The target was a bacterial uracil-DNA glycosylase-like domain-containing protein, and the starting design was a 63-residue minibinder with three helices. Nothing here was measured: every structure and every effect is a computed prediction.

Target sequence: MNVLWVGLSSKADKNNQLVTPLDSKTTSGKLISKIENDLVKVEFTKTNLVLFAPLDKNKKLRYPTNDECEIFFPQLQKTISEVQPKLICLLGQKVTNFVMKKMVLKNCTYNLSKYKTYPYKELFILPIYHPSYIMVYRKEYKDDYVDAIKKVINEMMENEI

Starting design: MLDWQDPEVKELLEEYIEEVSGEEFDAAMRAMGLPPDPAEDDEAFQKVLYASSEAFIREKLAQ

Predicted starting complex, target first:
């Protein structure tokens, strides 16, 4: 089974080269690794909607604009076609709202704390909090976050019947 | 002004993320005149993360 993690935008290193999404040296990458390490039969691929690091004038990471998201969305569609995931995990509210509006054609509010899957063609979409939100603001829920996502993926593997 | 693309600054930001509590983050939200308990509105969350981490990072760099 193939699972695709999709963040909102990329980060850059000191050489303005794109950092591997969810790099294992970051707190976000470490939290996601706790999910992946227990799911040895699952193939994981990591990407972002916006494939550059959107920086403000002070070199701080900013949110991408809607136009920037629109420009890169065809590349996300191409990545989905190439990876052929059974599950797409959308990491955070902004990427969830954009992708669900574009792909599922629904303009509603998604509750990221419910771990609900949404069918889309031959695959499912799971909106979840970005791991950085958990690690900065909701550390008390980090084990619940890991366990809930593992439960969804395990149920998908078992419920192929 | 901090160079947020400097790898030492980035490492210290990761250290701050490991150490900060939700209560401390709520206090930082209030200190910036923002409501506590940031919802799924990532703009306020991201802005406060940079502002609240800066003092921690500057102190570590001065050591």
């Amino acid at each position: 089974m193939n699972v695709l993690w999709v963040g909102l935008s990329s980060k850059a290193d000191k050489n303005n080269q794109l950092v591997t999404p969810l790099d294992s040296k970051t707190t976000s990458g470490k939290l996601i690794s706790k999910i992946e390490n227990d799911l040895v039969k699952v193939e994981f691929t990591k990407t972002n909607l916006v494939l550059f690091a959107p920086l403000d004038k002070n070199k701080k990471l900013r949110y991408p604009t809607n136009d920037e998201c629109e420009i890169f969305f065809p590349q996300l569609q191409k990545t989905i076609s190439e990876v052929q995931p059974k599950l797409i995990c959308l990491l955070g509210q902004k990427v969830t709202n954009f992708v669900m509006k574009k792909m599922v054609l629904k303009n509603c509010t998604y509750n990221l704390s419910k771990y609900k899957t949404y069918p889309y063609k031959e695959l499912f979409i799971l909106p979840i909090y970005h791991p950085s939100y958990i690690m900065v603001y909701r550390k008390e829920y980090k084990d619940d976050y890991v366990d809930a996502i593992k439960k969804v993926i395990n149920e998908m593997m078992e419920n192929e019947i | 002004m901090l160079d947020w693309q400097d790898p030492e600054v980035k490492e210290l930001l990761e250290e701050y993320i490991e150490e900060v509590s939700g209560e401390e983050f709520d206090a930082a939200m209030r200190a910036m005149g923002l409501p506590p308990d940031p919802a799924e509105d990532d703009e306020a969350f991201q802005k406060v993360l940079y502002a609240s981490s800066e003092a921690f990072i500057r102190e570590k760099l001065a050591q």

The binder's first helix lay along target Thr26 and Thr27. Its Phe25 and Phe45 rested on the target helix bearing Tyr133, Val136 and Tyr137, while a loop carrying binder Asp37 to Glu40 ran past target Tyr137, Tyr133 and Tyr129. Binder Trp4, Gln5 and Tyr50 met the target loop around Lys60. Each trial made one or more swaps in the parent, the best design up to that point, and was compared with it.

Trial 1 put glutamate in place of Gly22, and predicted binding was far weaker. The glycine, in the binder's second helix, had only grazed target Val136 and Tyr137, and the variant could not be placed reliably on the target. There may be too little room here for a side chain.

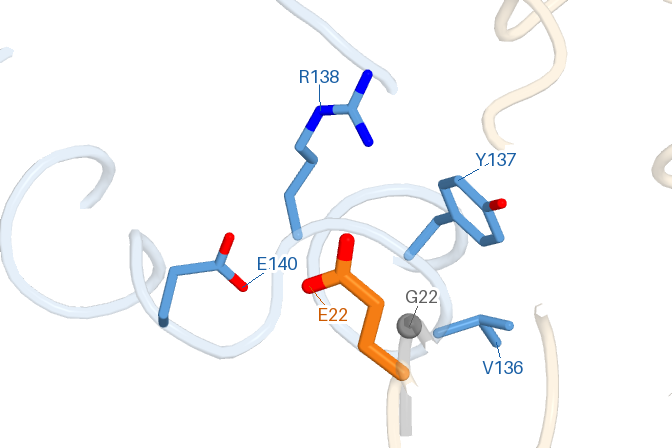
Glutamate (orange) in place of Gly22 (gray), with target Val136, Tyr137, Arg138 and Glu140 in blue. These views use one predicted model apiece and draw its polar contacts as dashes; the text follows the consensus of the predictions, so the two can differ.

Glycine in place of Ala39, in trial 2, is expected to hurt badly. Both residues only brushed the target, but the surrounding loop changed its hold. Binder Asp37 and Pro38 lost their backbone hydrogen bonds to target Tyr137 and Tyr133, despite new contacts from binder Pro38 and Asp42. Glycine's flexibility may have unsettled the loop.

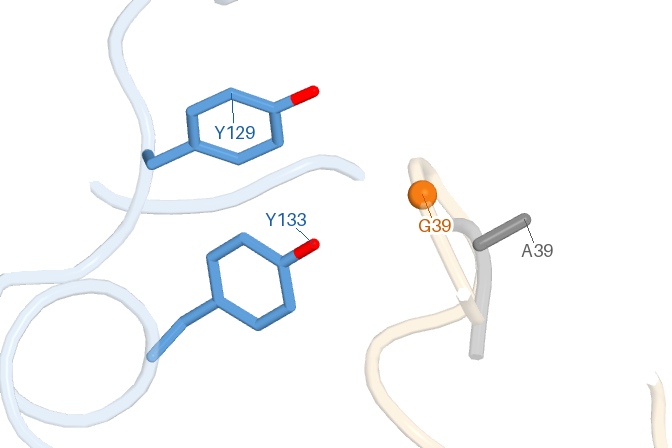
Glycine in place of Ala39, with target Tyr129 and Tyr133.

Trial 3 combined isoleucine in place of Val20, leucine in place of Phe45 and methionine in place of Gln46, giving a better predicted binder. Ile20 kept its backbone hydrogen bond to target Lys139, and Leu45, in the third helix, still lay against target Tyr133, but both gave up contact with target Val136. Met46 lost the glutamine's hydrogen bond to the backbone of target Leu61. These losses do not explain the gain, and no single swap can take the credit. All three went into the new parent.

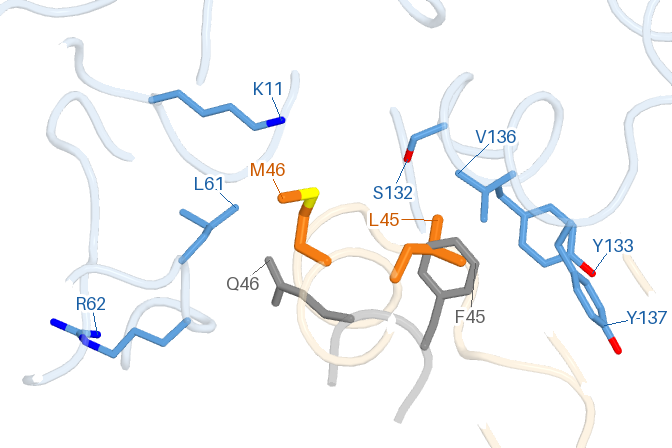
Leucine in place of Phe45 and methionine in place of Gln46, with target Leu61, Tyr133, Val136 and Tyr137.

With leucine in place of Gly22, trial 4 gave a much poorer predicted binder. The glycine's light touch on target Tyr137 gave way to an uncertain binding position. Since a charged and a greasy side chain fared alike, the likely problem was size, or a backbone shape that needs glycine.

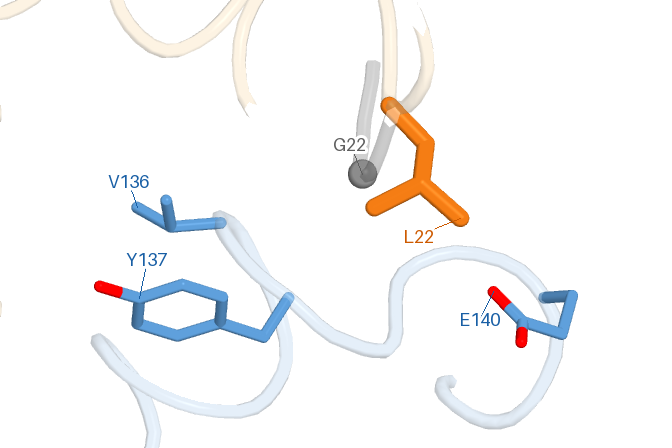
Leucine in place of Gly22, with target Val136, Tyr137 and Glu140.

Trial 5 tried alanine in place of Phe25, glutamate in place of Asp41 and arginine in place of Glu43. Predicted binding was much weaker. Ala25 still touched target Val136 and Tyr137, and Arg43 still met target Tyr63, but Glu41 left the aspartate's spot against target Gln93 and Lys94. Binder Asp26 and Asp37 also lost their hydrogen bonds to target Tyr137, perhaps because the missing phenyl ring had supported that patch, though any of the swaps could be responsible.

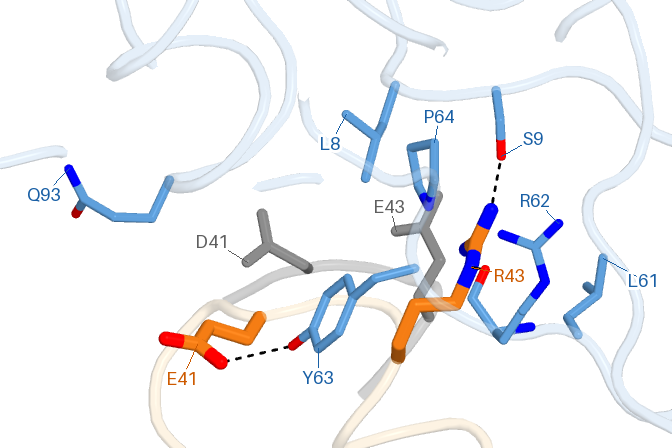
Glutamate in place of Asp41 and arginine in place of Glu43, with target Ser9, Arg62, Tyr63 and Gln93.

In trial 6, leucine in place of Asp42 is expected to hurt greatly, and the complex no longer had a dependable arrangement. The aspartate, early in the third helix, had no consistent target contact in this parent, so contacts offer no explanation. Nearby target Lys11, His130 and Ser132 may make the spot too polar for leucine.

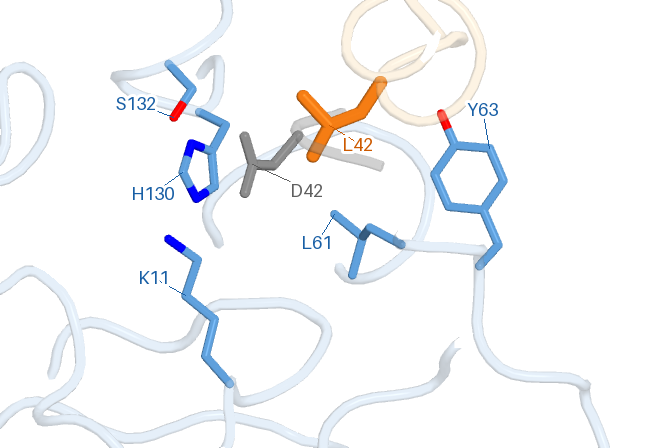
Leucine in place of Asp42, with target Lys11, His130 and Ser132.

Tyrosine in place of Asp37 made trial 7 a far poorer predicted binder. The backbone hydrogen bond to target Tyr137 survived, leaving no obvious cause. A small acid may simply suit this loop better than a bulky ring, given that it had paired with target Arg138 in the starting design.

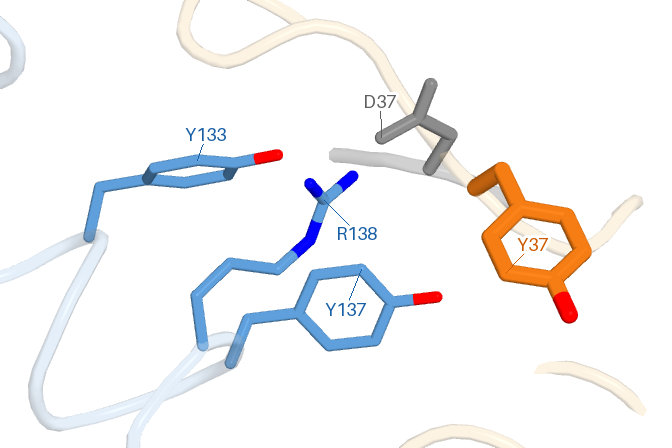
Tyrosine in place of Asp37, with target Tyr133, Tyr137 and Arg138.

For trial 8, with histidine in place of Leu45, predicted binding was far weaker. Leucine had leaned on target Tyr133, whereas the histidine variant found no convincing fit. Phenylalanine had been accommodated here, so polarity seems a likelier cause than the ring's bulk.

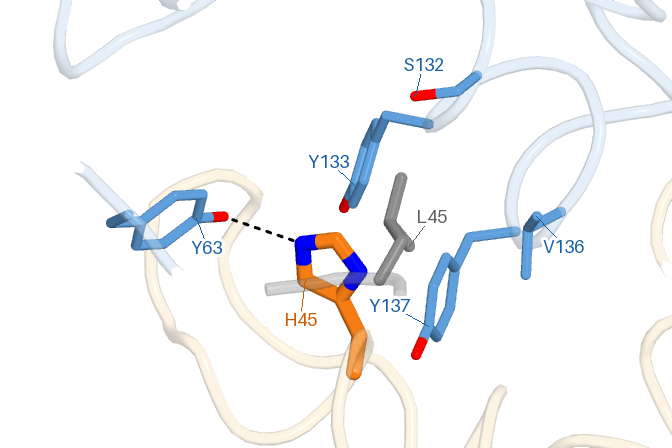
Histidine in place of Leu45, with target Ser132, Tyr133 and Val136.

Trial 9 brought arginine in place of Lys10, leucine in place of Ile17 and arginine in place of Glu40, a set expected to hurt severely. In the parent, Lys10 bonded to the backbone of target Ala12, Ile17 nestled among target Thr27, Met135 and Val136, and Glu40 lay against target Tyr129 and Tyr133. The variant's placement was unreliable. Reversing the charge at position 40 was the most drastic change, but it was not tested alone.

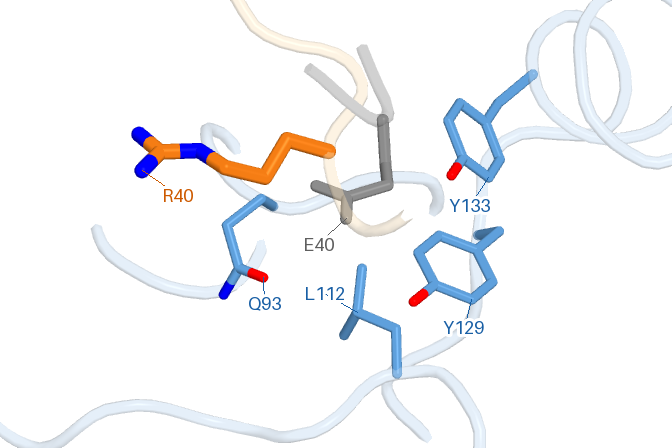
Arginine in place of Glu40, with target Gln93, Leu112, Tyr129 and Tyr133.

Trial 10 had tyrosine in place of Glu18, tyrosine in place of Asp37 and lysine in place of Glu40, and was a much poorer predicted binder. The three acids had met target Thr27, Tyr137 and the Tyr129 region respectively, and without them no clear binding mode emerged. The swap at position 37 had been costly by itself, so little can be said about the other two.

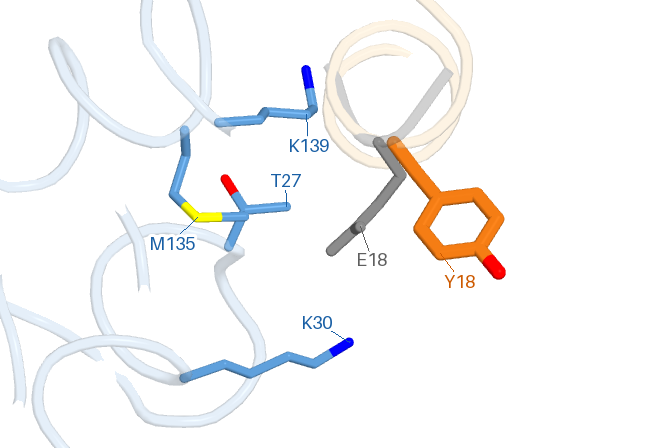
Tyrosine in place of Glu18, overlaid on the parent's pose, with target Thr27, Lys30, Met135 and Lys139.

In trial 11, glutamate in place of Pro7, valine in place of Ile20 and phenylalanine in place of Leu45 made predicted binding weaker. The two restored residues regained contact with target Val136, and new backbone hydrogen bonds appeared elsewhere. Glu7 only skimmed target Asp13 and Lys14. The added contacts do not account for the decline, which could reflect either reversion or the loss of proline near the start of the first helix.

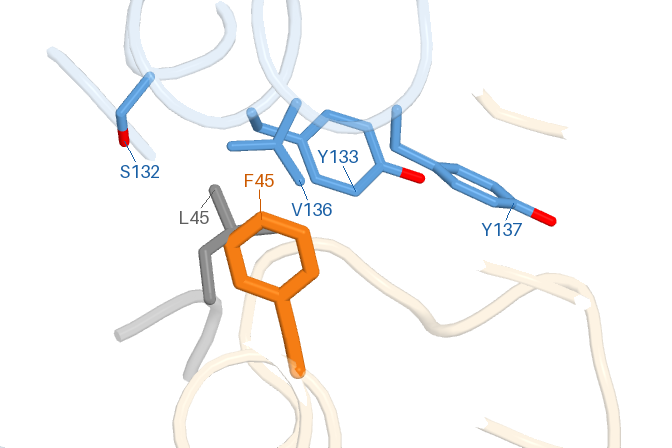
Phenylalanine in place of Leu45, with target Tyr133, Val136 and Tyr137.

Asparagine in place of Gln5, alanine in place of Asp42 and glutamate in place of Leu45 made up trial 12, and are expected to hurt a great deal. Gln5 had touched target Leu55 and bonded to the backbone of target Lys59, but the variant could not be positioned with confidence. Asparagine may be too short for that bond, and a charge at position 45 probably suits the hydrophobic patch around target Tyr133 poorly.

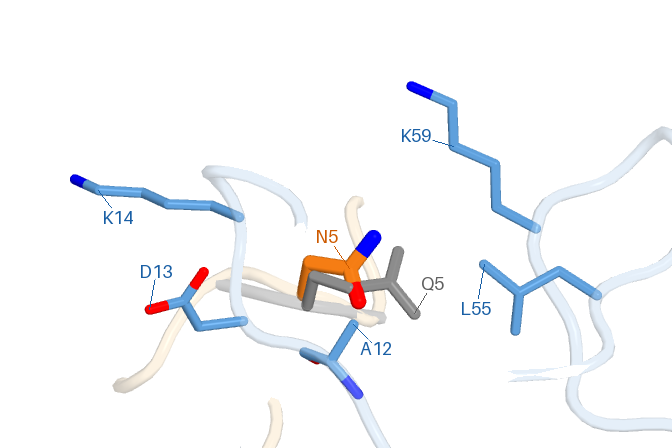
Asparagine in place of Gln5, overlaid on the parent's pose, with target Lys14, Leu55 and Lys59.

Trial 13 used tyrosine in place of Gln5, leucine in place of Glu14 and tyrosine in place of Glu18. It was a far poorer predicted binder, with no settled position on the target. Glu14 had hydrogen-bonded to both the backbone and side chain of target Thr27, which leucine's side chain cannot do. That is a plausible cause, although the two new rings may also have contributed.

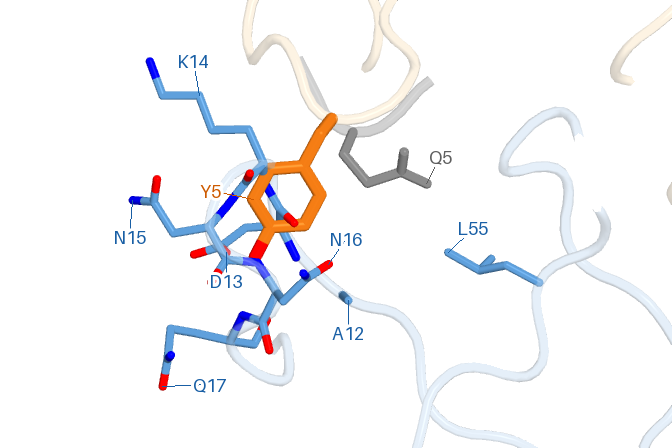
Tyrosine in place of Gln5, overlaid on the parent's pose, with target Asp13, Lys14 and Leu55.

Predicted binding in trial 14, with glutamine in place of Pro38, was much weaker. The proline had rested on target Tyr137, and the variant lacked a trustworthy fit. Proline both stiffens a loop and sits well against aromatic rings, and either property may have mattered.

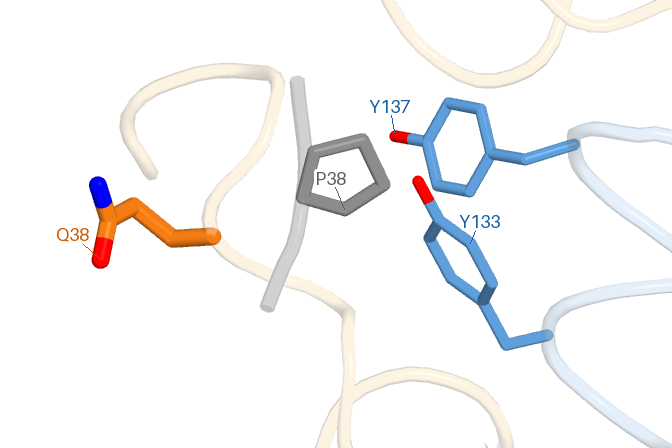
Glutamine in place of Pro38, with target Tyr133 and Tyr137.

Trial 15 put asparagine in place of Glu40, and predicted binding was stronger. The glutamate had lain against target Tyr129 and Tyr133. Asparagine tucked in among target Gly92, Leu112 and Tyr129, hydrogen-bonded to the backbone of target His130, and made a backbone-to-backbone bond with target Gln93. Binder Asp37 and Pro38 gained contacts with target Tyr133, although binder Ile17 lost touch with target Met135. A short, neutral amide seems to fit this recess better than a longer, charged side chain. This design became the parent.

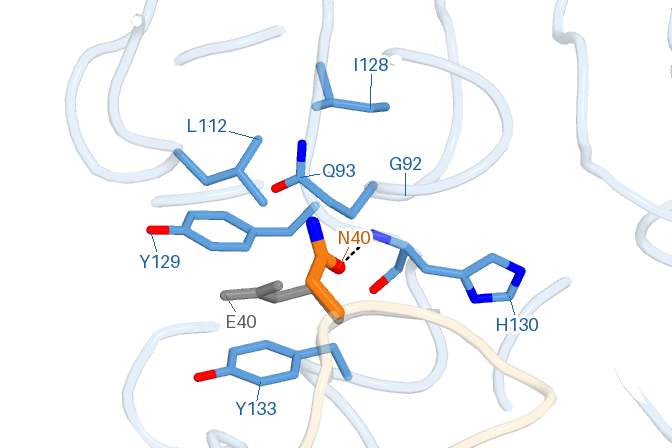
Asparagine in place of Glu40, with target Gly92, Gln93, Leu112, Tyr129 and His130.

Leucine in place of Phe25, in trial 16, is expected to hurt considerably. Phenylalanine had spanned target Val136 and Tyr137, but leucine reached only Tyr137. Further off, binder Glu14 lost part of its hold on target Thr26 and Thr27, though binder Asp37 gained a salt bridge to target Arg138. As the alanine variant also hinted, the full ring may help seat the binder.

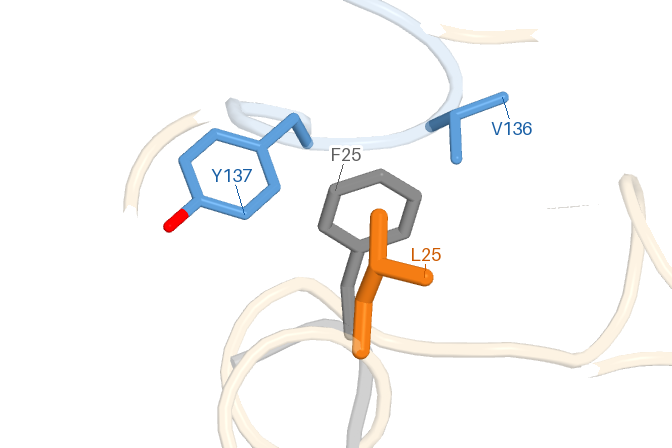
Leucine in place of Phe25, with target Val136 and Tyr137.

Trial 17 combined valine in place of Glu14, asparagine in place of Ile17 and asparagine in place of Asp42, yielding a much poorer predicted binder whose placement was uncertain. Valine lacks the acid that bonded to target Thr27, and Asn17 put a polar group where isoleucine had met target Val136. In this parent Asp42 formed a salt bridge with target Lys11 and a hydrogen bond with target Ser132, and a neutral amide cannot keep that bridge. The three effects cannot be separated.

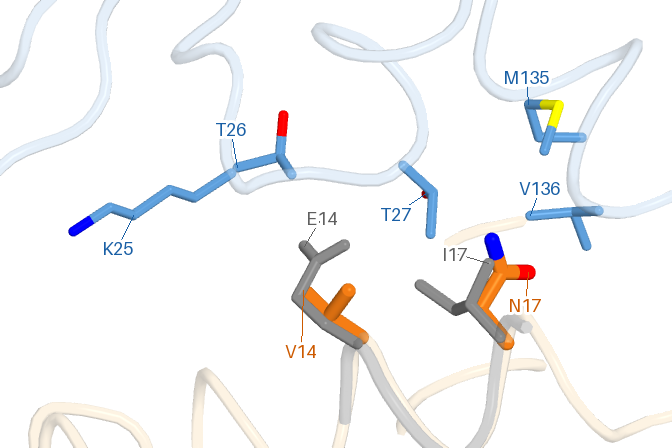
Asparagine in place of Ile17 and valine in place of Glu14, overlaid on the parent's pose, with target Thr26, Thr27, Met135 and Val136.

The best design overall came from trial 15, carrying Asn40 along with Ile20, Leu45 and Met46 from trial 3. It was a far better predicted binder than the start, with a confidently modelled interface.

Final design: MLDWQDPEVKELLEEYIEEISGEEFDAAMRAMGLPPDPANDDEALMKVLYASSEAFIREKLAQ

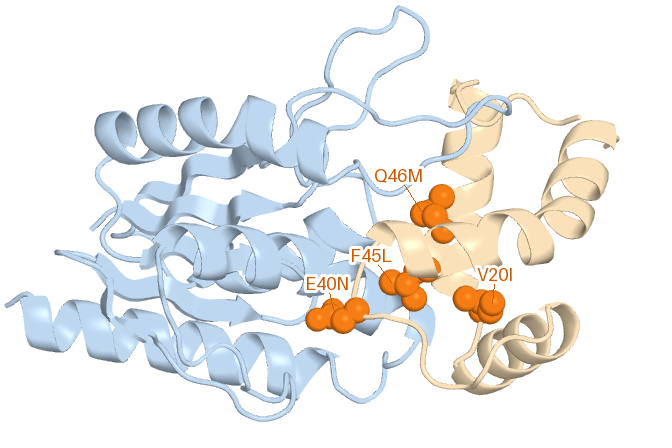
The final complex, with the target in pale blue, the binder in pale orange and the side chains that differ from the start as orange spheres.

The predictions favor a binder that covers target Tyr133, Val136 and Tyr137 with hydrophobic side chains: phenylalanine at position 25, proline at 38 and a nonpolar residue such as leucine at 45. Beside that patch, they favor asparagine at 40 to bond with the target's backbone, and aspartates at 37 and 42 to meet target Tyr133 and Lys11. Binder Gln5, Glu14 and Ile17 also look worth keeping for their contacts with target Lys59, Thr27 and Val136, though they were only changed in groups.

The swaps to avoid, on these predictions, are large side chains at binder position 22, a smaller residue at 25, a bulky ring at 37, more flexible residues at 38 and 39, a greasy one at 42 and polar ones at 45. Positive charge at 40 is also suspect, on less direct evidence.